Client: Which surface of the target does the nanobody cover? The target is the large ribosomal subunit protein uL22 from Spirochaetota: MEAKKGYKAFAKNLPMSPFKIRPIADNIRRKPYSEAIAILENLPNKGAKFLKKVIQSAAANALNQNNMLDEDSLYIKELMVDGGPIQKRMWPRSRGRADRLLKRSSHISVVVEEIGAGE

The starting nanobody is: QVQLVESGGGLVQAGASLRLSCAASGSIDDGYYNRFGWYRQAPGKQRELVAAISTRTGKANYADSVKGRFTISRDRAKNMVYLQMNSLKPEDTAVYYCNFRRLYIESSDESWGQGTQVTVSS

Backbone model:
């Protein structure tokens, strides 16, 4: 049985730094689903696309579990962007030497909930 | 406050149709997250949501038990909400209530009508 408060989705090991995703997440946290999607659709960057996909997945879970819901009845209750594994890579720079490069990743967790349920 | 008055209930034979009406009065802002709904309560059972319609988008949702037979609609100009009930069955017998919910992020306001009896005989 699902948690009574919300519907969840996760994306792990996204190939993007959490520092690039978090400002976008901050702008949509606690907003109605329809408004959050509209904001993300007007942003051309990859971080907005990742957030959109995860949020849409949470909404789809909600609609599949309760056929009396629609997208207009949901809001972004929780939205967390955590750092994932950091990979150190060696990049050739000149013969016999290499630079270290950091490859950051992110995890996104979303909870959507029915608007007005907090009564 | 929104006030709701239902009408159109009655006694009908199985297979017949009825149309319930709900007259809404008061301040309604279609730009907000509001919903009209029809609920029903049969004797000895809990009140259940049958159909709902968003005032902002006009999207309707239905309980599985009535899907394909019932249609909720709204006349915005007249501030009326309707429930068209086709192919009625004895198990549809209940008191039907019109409901309005004004939704805020973490709370809601509700208004209820007094109810109208629908009885479907075999």
């Amino acid at each position: 049985m699902e948690a009574k408060k919300g519907y969840k989705a996760f994306a792990k090991n996204l190939p993007m730094s959490p520092f690039k995703i978090r400002p976008i997440a901050d702008n949509i946290r606690r907003k109605p689903y329809s408004e959050a999607i509209a904001i993300l659709e007007n942003l051309p960057n990859k971080g907005a696309k990742f957030l959109k996909k995860v949020i849409q997945s949470a909404a789809a879970n909600a609609l599949n579990q309760n056929n009396m819901l629609d997208e207009d009845s949901l809001y972004i209750k929780e939205l967390m962007v955590d750092g994932g594994p950091i990979q150190k890579r060696m990049w050739p720079r000149s013969r016999g030497r290499a630079d270290r490069l950091l490859k950051r990743s992110s995890h996104i967790s979303v909870v959507v909930e029915e608007i007005g349920a907090g009564e | 406050q929104v006030q709701l008055v239902e009408s159109g209930g009655g006694l009908v034979q199985a297979g017949a149709s009825l149309r319930l009406s709900c007259a809404a009065s008061g301040s309604i802002d279609d730009g907000y997250y509001n919903r009209f709904g029809w609920y029903r309560q049969a004797p000895g059972k809990q009140r259940e949501l049958v159909a709902a319609i968003s005032t902002r988008t006009g999207k309707a949702n239905y309980a599985d038990s009535v899907k394909g037979r019932f249609t909720i609609s709204r006349d915005r100009a007249k501030n009326m909400v309707y429930l068209q009930m086709n192919s009625l069955k004895p198990e549809d017998t209940a008191v039907y209530y019109c409901n309005f919910r004004r939704l805020y992020i973490e709370s809601s306001d509700e208004s209820w009508g007094q109810g109208t009896q629908v009885t479907v005989s075999s």

Consultant: The site is mostly loops, with a little helix and strand. It brings together the target's R30, P32 and S34, the stretch from N67 to Y75, and the C-terminal tail. Numbering is sequential along each chain, with no antibody scheme. All the structures and effects we discuss come from computation, and none has been checked by experiment.

Client: What does R56T/K59E do in the binder's CDR2, and what do the original residues touch?

Consultant: The starting design has no reliable pose, so neither has a known partner. Predicted affinity falls, and the mutant has no settled position either. It removes positive charge and adds negative, which may suit an acidic site poorly, but no contacts confirm that. The start remains the best design so far.

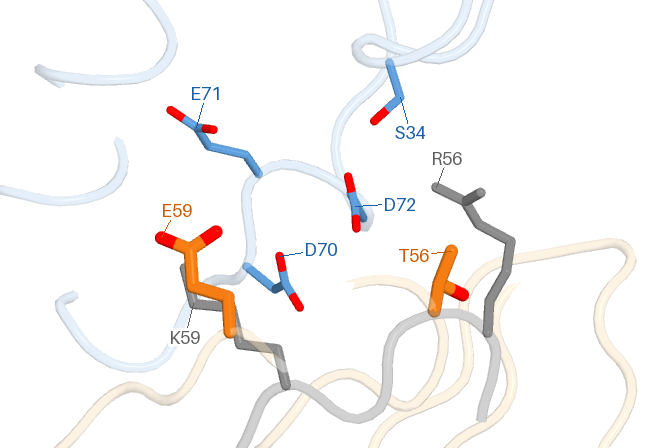
K59E/R56T near target S34, D70, E71 and D72, with old side chains gray, new ones orange and target residues blue. These views use one predicted model apiece and draw its polar contacts as dashes; the text counts only contacts that most of the models share.

Client: How about L103V/I105F/S108N in CDR3?

Consultant: The three original residues likewise have no assignable contacts. This mutant lowers predicted affinity and is set aside. Its placement is still uncertain, so I cannot say whether the shorter valine, the aromatic ring or the amide is responsible.

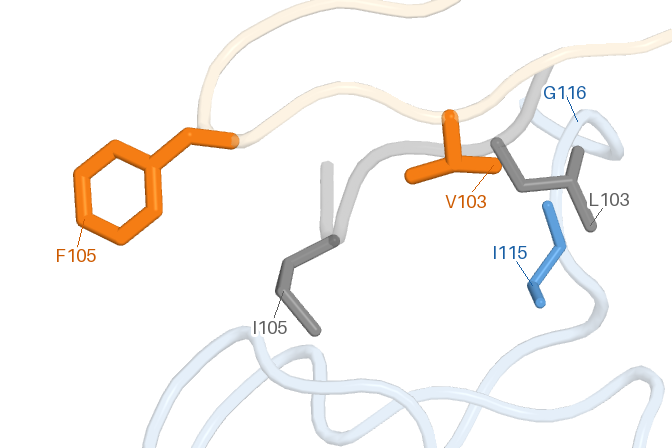
I105F and L103V beside target I115 and G116, with the old binder laid onto the new pose.

Client: And R56M alone?

Consultant: Methionine keeps a long side chain but removes the charge of R56, whose partner is undefined. Predicted affinity drops, so arginine stays. The charge may be useful, though without a dependable pose that is only a guess.

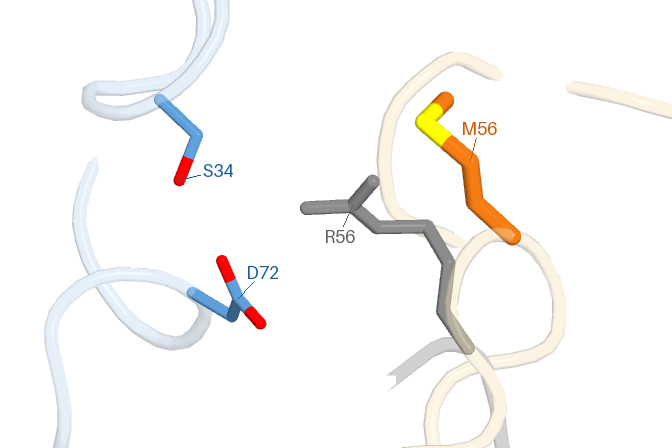
R56M with target S34 and D72.

Client: What happens with Y33W in CDR1?

Consultant: It enlarges the ring of a tyrosine with no established contacts and removes its hydroxyl. The result is a fall in predicted affinity. No convincing pose emerges to explain it, and the start is retained.

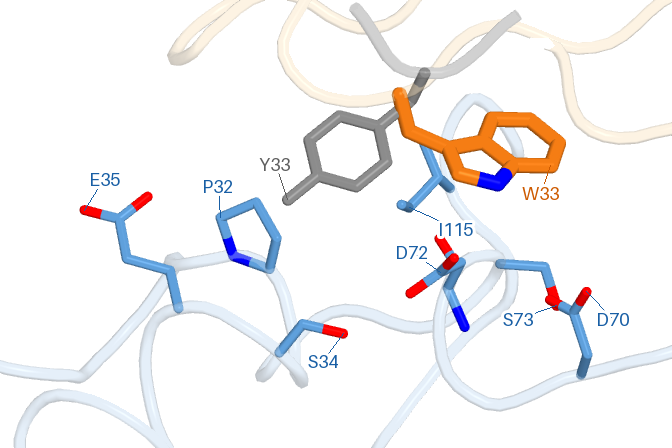
Y33W among target P32, S34, E35, D70, D72, S73 and I115.

Client: What about Y33T/Y104L?

Consultant: That removes aromatic rings from CDR1 and CDR3, neither with a known partner. Again predicted affinity falls, and the binder's position stays unresolved. Neither replacement for Y33 helps, although here Y104L could account for the loss. Both tyrosines stay.

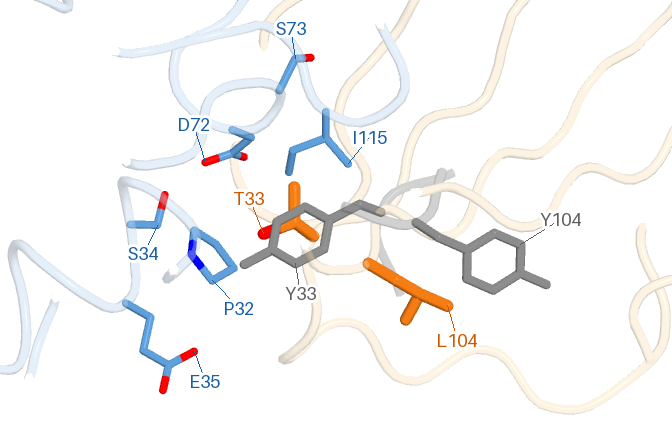
Y33T/Y104L with target P32, S34, E35, D72, S73 and I115.

Client: What does S54N/L103G give?

Consultant: S54 in CDR2 and L103 in CDR3 have no defined contacts in the start. With these mutations predicted affinity rises, making this the best design so far. A credible pose now appears, in which N54 hydrogen-bonds to target D70 and D72, and G103 grazes target I115. The asparagine amide can donate hydrogen bonds to carboxylates, while glycine may let CDR3 bend or approach the tail more closely. Because they arrive together, neither gets sole credit.

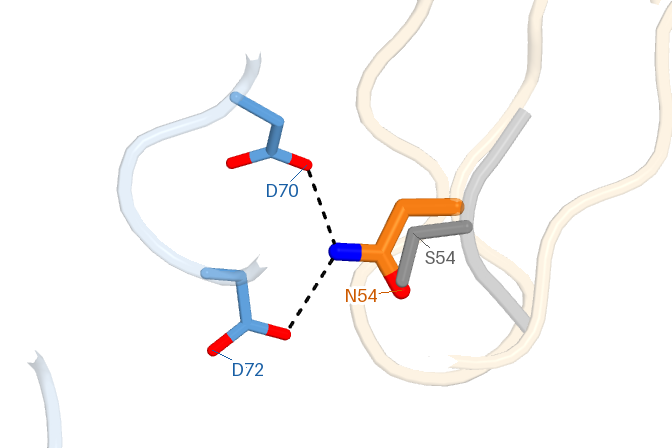
S54N beside target D70 and D72.

Client: On that background, how does R56K/R101Y/E106D fare?

Consultant: Each original residue makes a salt bridge: R56 to target D72, and in CDR3, R101 to target E114 and E106 to target R30. R101 also hydrogen-bonds to the backbone of target I115 and G116. Predicted affinity is essentially unchanged, and the mutations are not kept. K56 has no lasting contact, Y101 retains the backbone bonds without the salt bridge, and D106 still pairs with R30. Either the lost bridges contribute little, or gains and losses cancel.

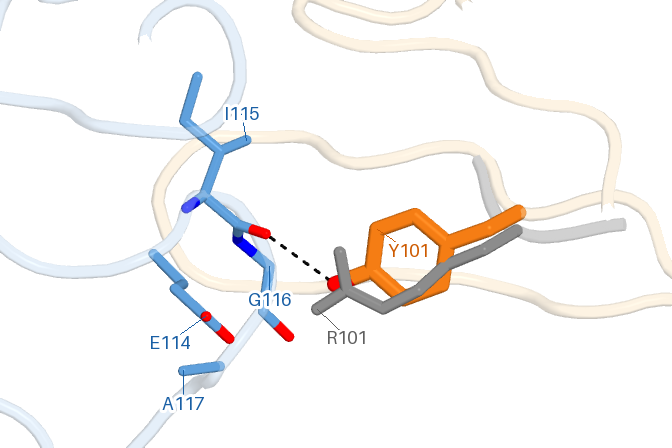
R101Y with target E114, I115, G116 and A117.

Client: And R101F by itself?

Consultant: The arginine still has its bridge to target E114 and its bonds to the tail's backbone. Replacing it raises predicted affinity, so F101 joins the best design so far. Yet the phenylalanine only brushes target I115, and the binder's Y33 stops packing on that residue. The contacts do not explain the gain. Perhaps an aromatic ring supports the loop better, or avoids the cost of stripping water from a charge.

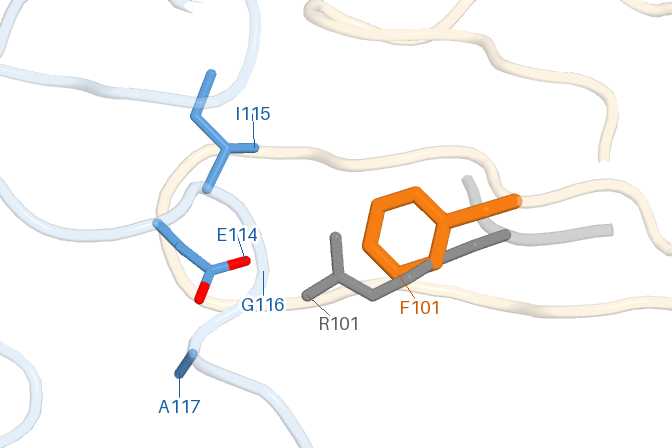
R101F alongside target E114, I115, G116 and A117.

Client: What comes of D30G/Y32V/S107Y?

Consultant: In CDR1, D30 has no steady partner and Y32 rests on target P32. In CDR3, S107 lightly touches target G116. Predicted affinity goes up, and all three mutations are carried forward. V32 packs on target I115, and Y33 regains its contact there. G30 remains out of contact and Y107 only skims G116, but the binder's E106 gains a main-chain hydrogen bond with target G118. The compact valine may let CDR1 close around the isoleucine, though its share of the gain is not isolated.

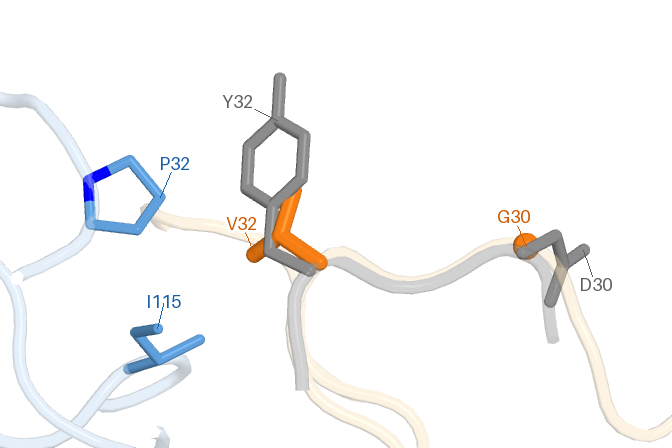
Y32V and D30G with target P32 and I115.

Client: How does G103N turn out?

Consultant: G103 makes only a glancing contact with target I115. Predicted affinity falls sharply, and the binder no longer has a reliable pose, so glycine stays. As this is a single mutation, the position clearly matters in the model. It probably needs either the space or the backbone angles that glycine allows, which would also fit the unresolved poses with leucine and valine there.

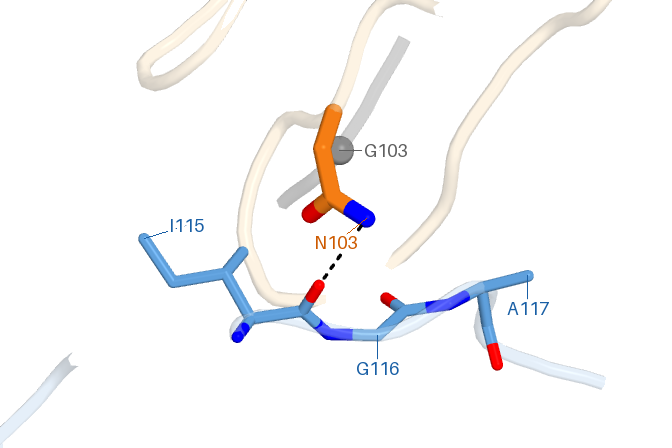
G103N next to target I115, G116 and A117.

Client: What about D109E?

Consultant: This CDR3 aspartate has no persistent contact with the target. Predicted affinity holds about level. The glutamate finds no partner either, so lengthening the same charge probably alters little. D109 is retained.

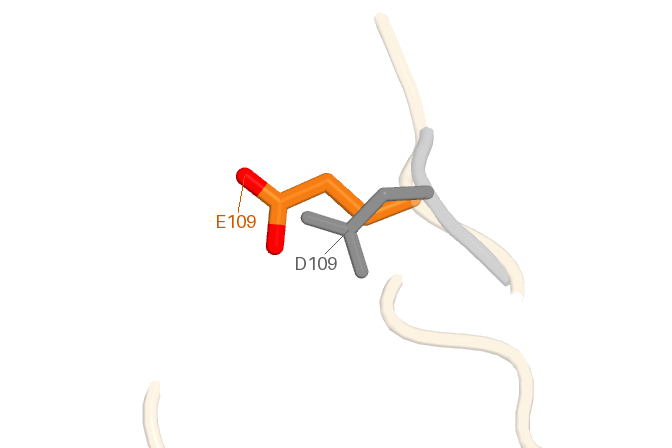
D109E, with no target residue close enough to be drawn.

Client: Suppose three starting residues return, with N54S/F101R/Y107S?

Consultant: Beforehand, N54 bonds to target D70 and D72, while F101 and Y107 lightly touch target I115 and G116, respectively. The reversions bring predicted affinity down and are dropped. S54 has no steady contact, S107 still grazes G116, and E106 loses its backbone bond to target G118. R101 recovers its bridge to E114 and its bonds to the tail, and packs on G116. The binder's R35 also pairs with target E114, while its Y33 hydrogen-bonds to target D70 and its K59 packs there. These additions evidently fail to compensate. The fall fits the earlier preference for F101, though losing N54 may also contribute.

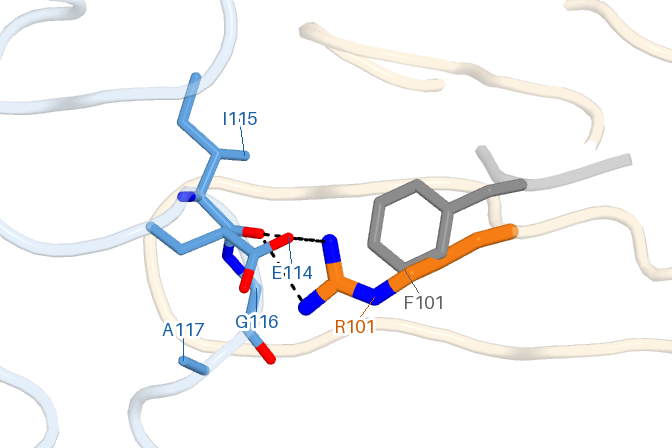
F101R with target E114, I115, G116 and A117.

Client: And N54S/G103M?

Consultant: These replace the asparagine bonded to target D70 and D72 and the glycine that brushes target I115. There is a large fall in predicted affinity, with no trustworthy pose, and the best design so far stands. The previous mutant keeps a pose with S54, so methionine at 103 is the likelier cause, consistent with that position having little tolerance for a side chain.

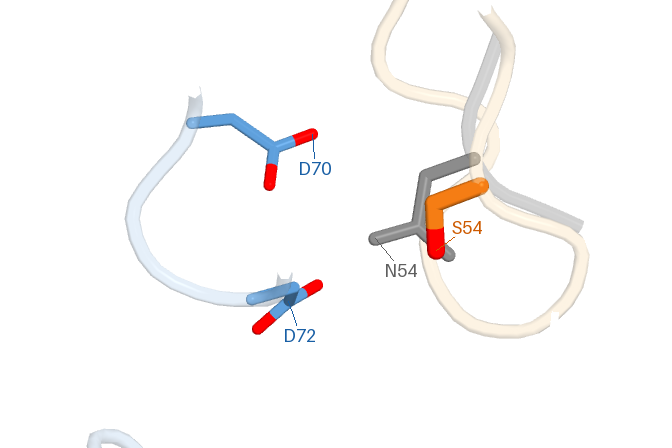
N54S near target D70 and D72.

Client: What does Y107H do?

Consultant: Y107 has just its light contact with target G116. Predicted affinity hardly moves, and tyrosine stays. Histidine touches G116 just as lightly, suggesting that either ring serves at this edge of the interface.

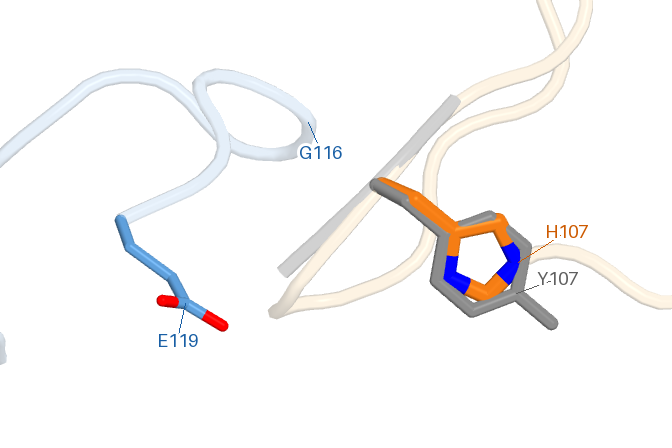
Y107H with target G116 and E119.

Client: How about N54E/I105R/Y107G?

Consultant: N54 bonds to the target's two aspartates, and Y107 skims target G116. I105 packs on target P32 and Y75 and makes a main-chain hydrogen bond with G116. Predicted affinity drops steeply, and the pose becomes uncertain. Glutamate would face like charges, arginine would bring a charge onto a hydrophobic patch, and glycine could loosen the loop. Any of these might contribute, and none is kept.

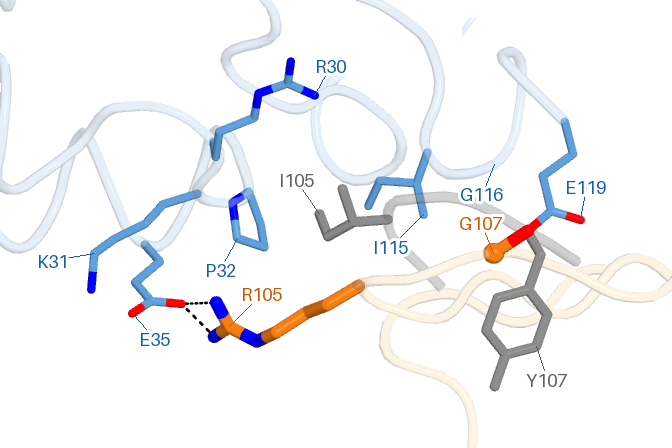
I105R and Y107G with target R30, K31, P32, E35, I115, G116 and E119.

Client: Which design is best overall?

Consultant: The one carrying D30G/Y32V/S54N/R101F/L103G/S107Y. Its predicted affinity is far above that of the start, although the modelled interface is only moderately certain. Its sequence is: QVQLVESGGGLVQAGASLRLSCAASGSIDGGVYNRFGWYRQAPGKQRELVAAINTRTGKANYADSVKGRFTISRDRAKNMVYLQMNSLKPEDTAVYYCNFFRGYIEYSDESWGQGTQVTVSS

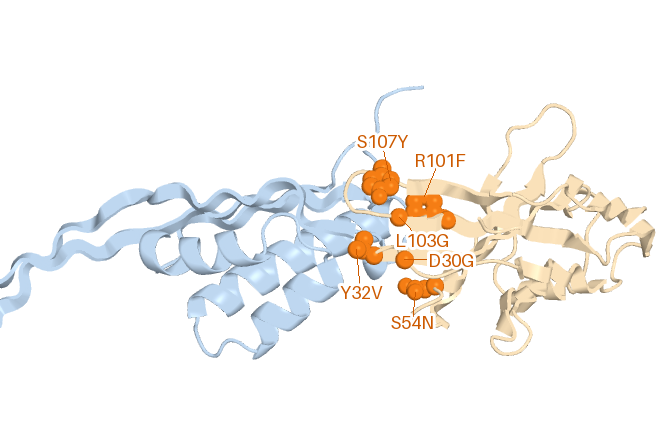
The whole final complex, with the target pale blue, the binder pale orange and side chains that differ from the start as orange spheres.

Client: So what does this target want from a binder?

Consultant: The predictions favor a CDR3 that lies along the target's tail, with the main chain of Y104 and I105 bonded to target G116 and that of E106 to target G118. Glycine at binder position 103 is the clearest requirement, and phenylalanine is preferred over arginine at 101. The favored design also covers the target's hydrophobic spots, with I105 on P32 and Y75, and V32 and Y33 on I115. Y33 additionally rests against target D70, D72 and S73.

The target's acidic D70 and D72 appear to suit a neutral hydrogen-bond donor such as N54, with R56 pairing with D72. Target R30 pairs with either acidic residue at binder position 106. Further contacts, which no mutant isolates, include the binder's L49 and N61 on target M68, its D64 with target N67, and its S108 on target G116. Position 107 accepts tyrosine or histidine, and 109 either acid.

The predictions argue against adding a side chain at 103 and, less firmly, against an acid at 54 or a charge at 105. They also caution against choosing a design for its salt bridges alone, since predicted affinity rises when the one at 101 is given up.